The target was a bacterial integron gene cassette protein, or possibly one domain of it: MLNKSGFVEVIYMAKHEFGIMMDAPQQGKRYDEYEPWKYACISVDDAYLESVVERLTSIDFYWHTLSVKGKGLAYCGVTLVPPCSLKAFIDVIADNSELSELKKLLEKALSNNKWVIHYGL

The binder was a nanobody, and it started out like this: EVQLVESGGGLVQPGGSLTLSCAASGFTFSTYSMAWYRQAPGKKRELVAGITTRGTTFYADSVKGRFTISRDNAKNSVYLQMNSLRAEDTAVYYCAADRNGGLGYPSAIDYWGQGTLVTVSS

The two are predicted to dock like this:
Amino acid sequence: MLNKSGFVEVIYMAKHEFGIMMDAPQQGKRYDEYEPWKYACISVDDAYLESVVERLTSIDFYWHTLSVKGKGLAYCGVTLVPPCSLKAFIDVIADNSELSELKKLLEKALSNNKWVIHYGL
Amino acid sequence: EVQLVESGGGLVQPGGSLTLSCAASGFTFSTYSMAWYRQAPGKKRELVAGITTRGTTFYADSVKGRFTISRDNAKNSVYLQMNSLRAEDTAVYYCAADRNGGLGYPSAIDYWGQGTLVTVSS
Repeated sequence: MLNKSGFVEVIYMAKHEFGIMMDAPQQGKRYDEYEPWKYACISVDDAYLESVVERLTSIDFYWHTLSVKGKGLAYCGVTLVPPCSLKAFIDVIADNSELSELKKLLEKALSNNKWVIHYGL
Repeated sequence: EVQLVESGGGLVQPGGSLTLSCAASGFTFSTYSMAWYRQAPGKKRELVAGITTRGTTFYADSVKGRFTISRDNAKNSVYLQMNSLRAEDTAVYYCAADRNGGLGYPSAIDYWGQGTLVTVSS
């Protein structure tokens, strides 16, 4: 993270991207392209997700395609979060203030019955 | 036939360095995320370092600042530079490949190598 002894360094924080999909994922399509702008993604520091990632492994998602069901986030890939899994996702992160922006995005997707796309590292 | 072949393991003194290599064949290397895992006796296999298709790297907290993962798509190879080695780094190190986001989940990994032993002992 940030060095503490007065050294000046450029600190690179690995980030995940989350966005609401206005159209549901297409059957048969593989989501590989890194295009967070297409979904108006918000960025979430990896450090904040690391603290909850194991708890997300109880939730069903899709990894890259609707034909590959995965447990939890595709940490180094693309996750497609179905609307039916959004409440469980929100519940896991509900008490984490550093994930409050993500929580708002997931709540918006849930209320509009939309999928969420996640770009891992 | 998919193969991941690790090399570079051996016996090294604490504070020493080793470079592990993993040569891949039988799949389109540039489309896979790659990782190194390790397993010490009596312990679960754990992620050490990973590198995505975009070149983003990530590390276990226990090795940050000491280990560096890199890849060379032209040579279908992934490397792990291990510096400042400690006794607790003693383990069998495994190369792993995945294209479906399972790299952090050992049970979801597409391909594993057979491993190379690293022993850190005085």

Let's begin with the site, numbering each chain sequentially and setting antibody conventions aside. The nanobody's CDR2 loop lay against target Y34, C76, G120 and L121. Its CDR3 loop gathered around target W63, reaching also to target R30, T57, L73 and C76. Much of that surface was aromatic or nonpolar, with backbone groups available for hydrogen bonds.

Every structure and every verdict on binding here came from prediction, with nothing measured. Each mutant of the nanobody was built from the current lead and compared with it, beginning with the starting design.

The first mutation, F58W in CDR2, was predicted to be harmful. The phenylalanine had rested against target C76 and L121, a natural nonpolar pairing. With tryptophan there was no reliable model of the complex, so we can only infer that the larger ring fitted poorly.

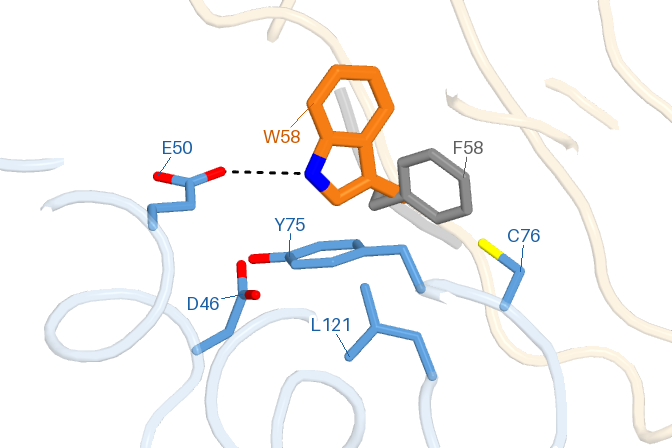
F58W beside target D46, E50, Y75, C76 and L121, with the old side chain in gray, the new one in orange and target residues in blue. These views use one predicted model apiece and draw its polar contacts as dashes; the text follows the consensus of the predictions, so the two can differ.

Over in CDR3 came R99W, and the prediction was that it did harm. The arginine had hydrogen-bonded through its backbone to target R30, while holding its positive charge near that residue's own. You might expect removing a like charge to help, but the mutant could not be placed with confidence, and the old contacts do not tell us why.

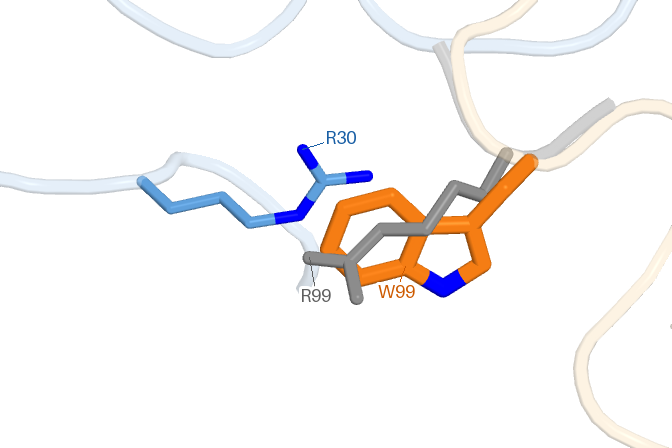
R99W shown with target R30.

R54F and F58S, made together in CDR2, were predicted to be harmful. The binder's R54 had leaned on target Y34 and hydrogen-bonded to the backbone of target G120. A phenylalanine side chain cannot make that bond, and serine offers little to cover target C76 and L121. No dependable pose emerged, and either mutation could have been responsible.

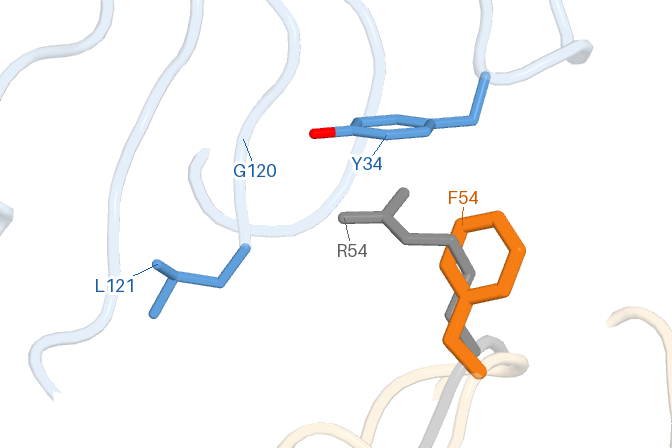
R54F laid onto the earlier design's pose, with target Y34, G120 and L121.

Another pair, G101M with A108E, also came out as harmful in the prediction. The binder's G101 had only grazed target W63, H64, A74, Y75 and G77, while its A108 sat against target W63. The new contacts were uncertain. Methionine may have needed too much room, or glutamate may have been uncomfortable beside an aromatic ring.

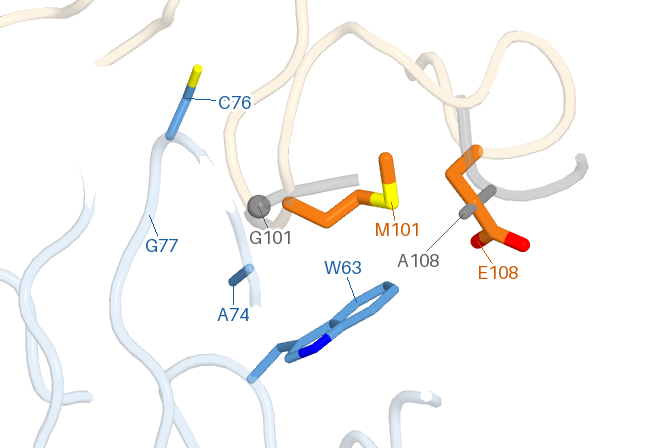
G101M and A108E among target W63, A74, C76 and G77.

What about G102Y? It was predicted to be harmful. The glycine had just brushed target W63, and in principle a tyrosine could stack there. But the mutant found no convincing position on the target, which suggests that the loop could not house so large a ring.

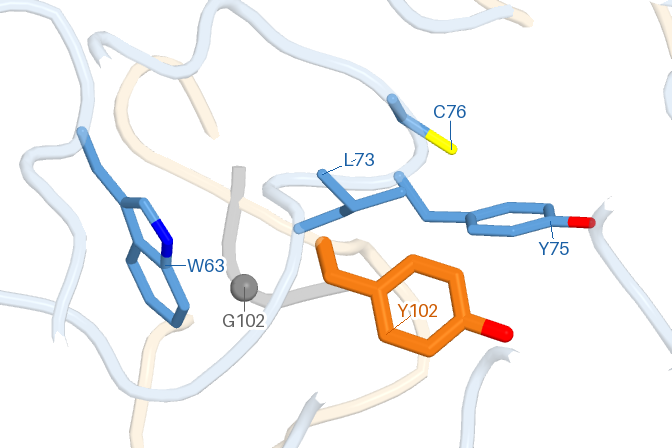
G102Y with target W63, L73, Y75 and C76.

Combining N100Y with G102D was likewise predicted to do harm. The binder's N100 had hydrogen-bonded to target R30, and its G102 lay at the edge of target W63. This mutant exchanged a compact amide for a bulky ring and added a charge near a nonpolar surface. Its pose was unresolved, and the two effects cannot be separated.

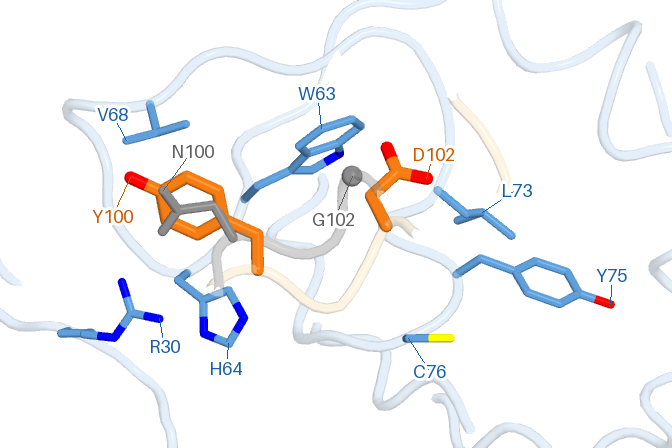
N100Y and G102D laid onto the earlier design's pose, with target R30, W63, H64, V68, L73, Y75 and C76.

Then came G102A, which was predicted to be helpful. Where glycine had hardly reached target W63, the alanine's methyl group packed against it. The neighbours gained too: the binder's N100 now touched target W63 and H64, and its G101 made a backbone-to-backbone hydrogen bond with target C76. Alanine probably filled a space too small for tyrosine, and it may have steadied the loop, being less flexible than glycine. This mutant became the current lead.

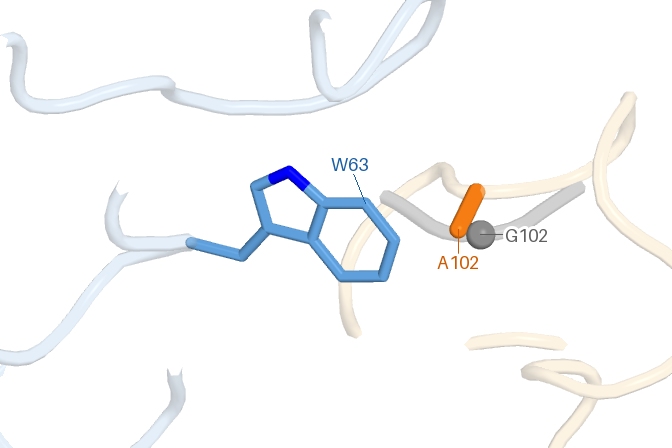
G102A next to target W63.

On that background, G101E was predicted to be very harmful. In the current lead, the backbone of G101 hydrogen-bonded to the backbones of target Y75 and C76; with glutamate, no trustworthy complex remained. Such a close approach probably left little room for a side chain, which would also fit the earlier mutant containing methionine here.

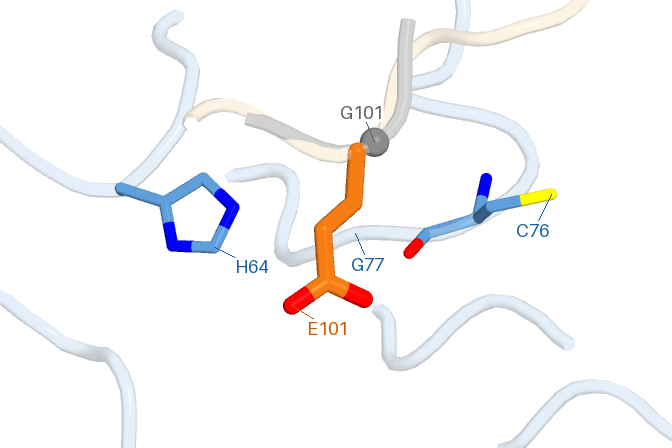
G101E with target H64, C76 and G77.

For F58L together with A102Y, the predicted harm was large. Leucine replaced the flat ring that had covered target C76 and L121, and tyrosine replaced the methyl group against target W63. The nanobody's placement became uncertain. Crowding at position 102 would agree with G102Y, although the leucine may have contributed as well.

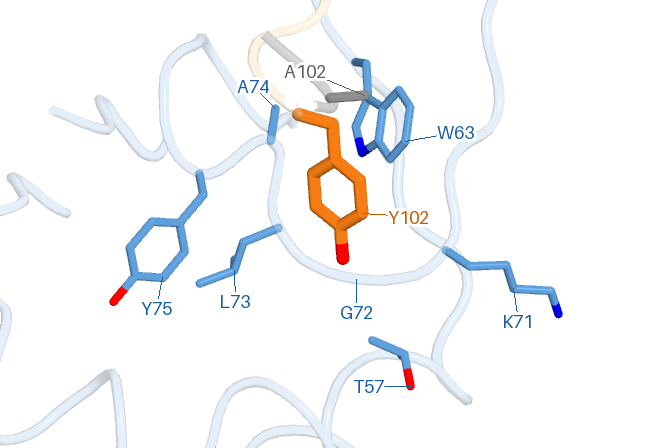
A102Y with target T57, W63, K71, G72, L73, A74 and Y75.

Back in CDR2, R54A was predicted to be strongly harmful. Alanine has neither the long chain that had lain along target Y34 nor the polar tip that had bonded to the backbone of target G120. The mutant had no reliable pose, so those contacts may have served as an anchor.

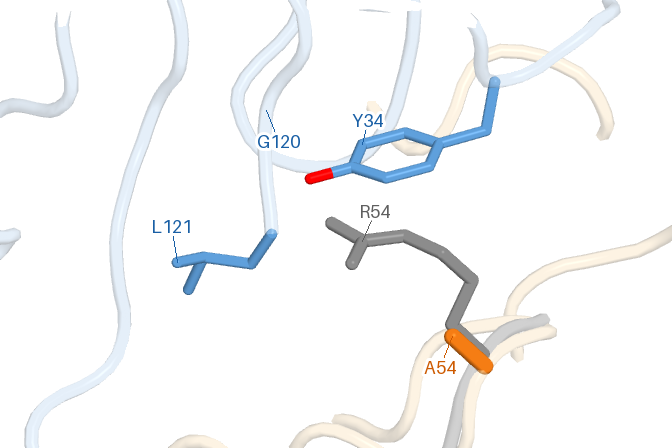
R54A laid onto the earlier design's pose, with target Y34, G120 and L121.

Next was Y105V in CDR3, a mutation predicted to be harmful. The tyrosine had spread across target T57, W63 and L73, and hydrogen-bonded to the backbone of that leucine. Valine kept only the contact with target W63. Either the lost packing or the lost bond could have accounted for the result.

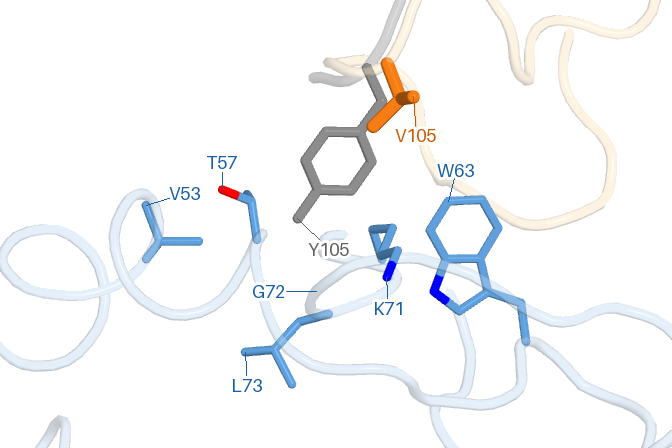
Y105V with target V53, T57, W63, K71, G72 and L73.

With R54Q, the prediction was severe harm. Glutamine can donate hydrogen bonds, but it is neutral and shorter than arginine, and no credible pose showed it taking over the contacts with target Y34 and G120. Taken with alanine, this suggests that the position needed arginine's reach, its flat charged tip, or both.

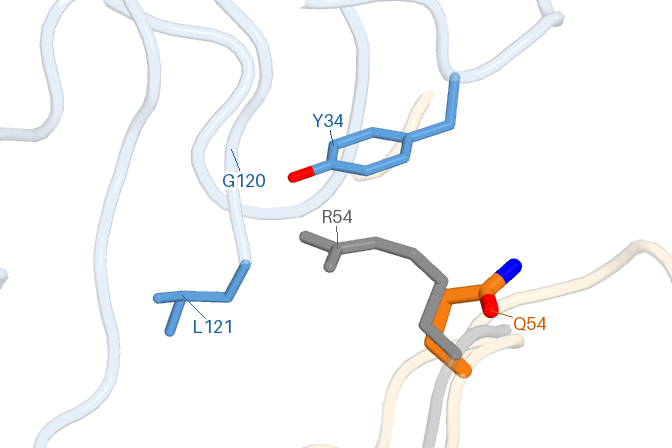
R54Q beside target Y34, G120 and L121.

Nearby, T52S was predicted to be very helpful. The threonine had packed against target C76 and L121. Serine stayed against the cysteine and traded the leucine packing for a hydrogen bond to that residue's backbone. The two side chains differ by just a methyl group, and removing it plausibly let the hydroxyl turn toward its partner. The current lead now carried T52S and G102A.

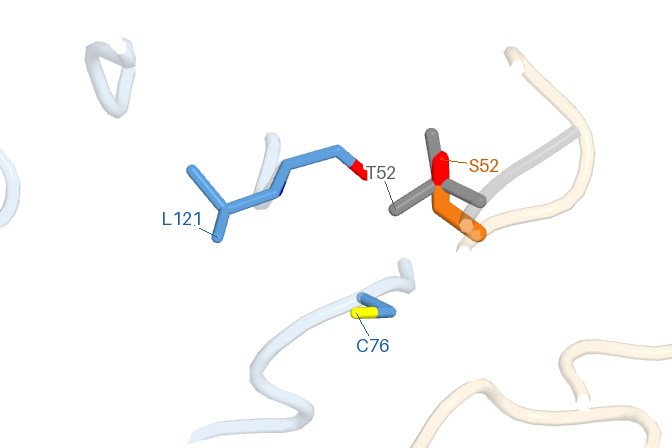
T52S with target C76 and L121.

Y105F was predicted to be harmless, leaving things about level. In the current lead, the tyrosine touched target T57, W63, G72 and L73 and bonded to the leucine's backbone. Phenylalanine kept only target T57 and W63. The hydroxyl therefore seemed dispensable, and valine's earlier cost more likely came from losing the ring. The current lead kept its tyrosine.

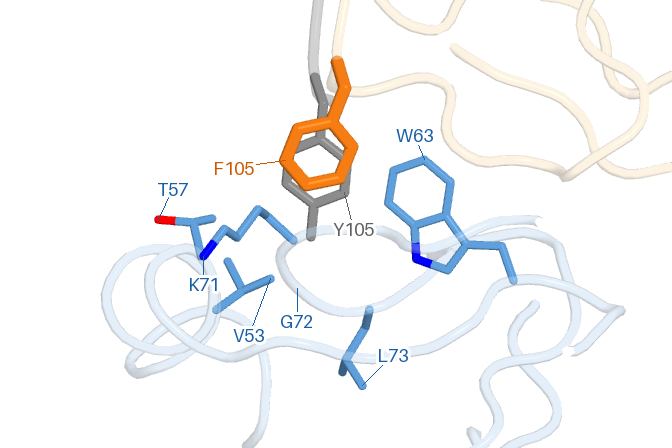
Y105F with target V53, T57, W63, K71, G72 and L73.

G104R was then paired with Y105V, and the combination was predicted to be helpful. The glycine had made no consistent contact, whereas arginine formed a salt bridge with target E50 and lay against target V53 and Y75. Valine again held only target W63. Elsewhere, the binder's T56 picked up target A14, and its F58 picked up target Y75. Since Y105V alone had hurt an earlier lead, the arginine's contacts may have outweighed the lost ring, but G104R was never tried alone. Both mutations were carried forward.

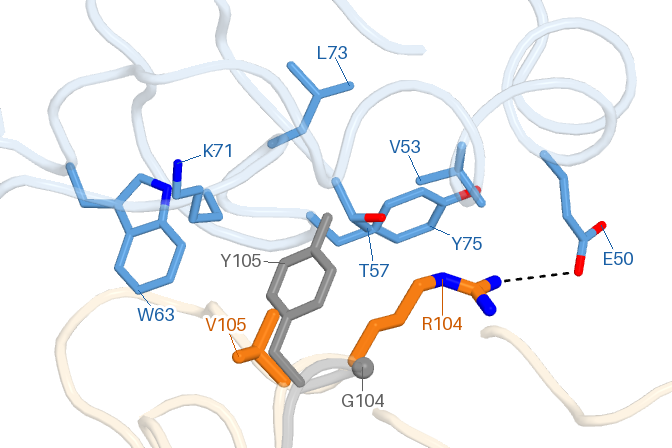
G104R and Y105V with target E50, V53, T57, W63, K71, L73 and Y75.

That mutant, carrying T52S, G102A, G104R and Y105V, was the best of the series. It ranked far above the start, with a confidently predicted interface, and this was its sequence: EVQLVESGGGLVQPGGSLTLSCAASGFTFSTYSMAWYRQAPGKKRELVAGISTRGTTFYADSVKGRFTISRDNAKNSVYLQMNSLRAEDTAVYYCAADRNGALRVPSAIDYWGQGTLVTVSS

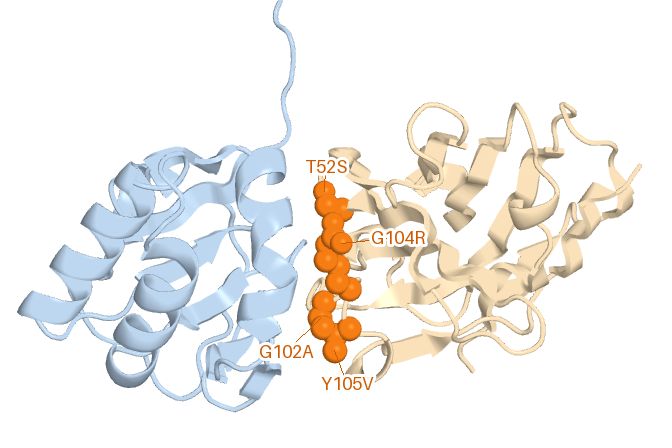
The whole final complex, with the target in pale blue, the binder in pale orange and side chains that differ from the start as orange spheres.

So what did this target want from a binder? In CDR2, the predictions favored a small hydroxyl side chain at 52 for the backbone of target L121, arginine at 54 for target Y34 and G120, and phenylalanine at 58 across target Y75, C76 and L121. In CDR3, they favored keeping R99 and N100 by target R30, with R99 also forming a salt bridge to target D32 in the final model. They favored glycine at 101 for backbone pairing, alanine at 102 against target W63, and arginine at 104 reaching target E50, at least alongside valine at 105. Without that arginine, an aromatic ring at 105 was preferred.

The things to avoid, on these predictions, were replacing R54, putting tryptophan at 58 or 99, and loading 101 or 102 with bulky or charged side chains. The favored design stayed small where the chains came close and used long arginines where there was a polar partner to reach.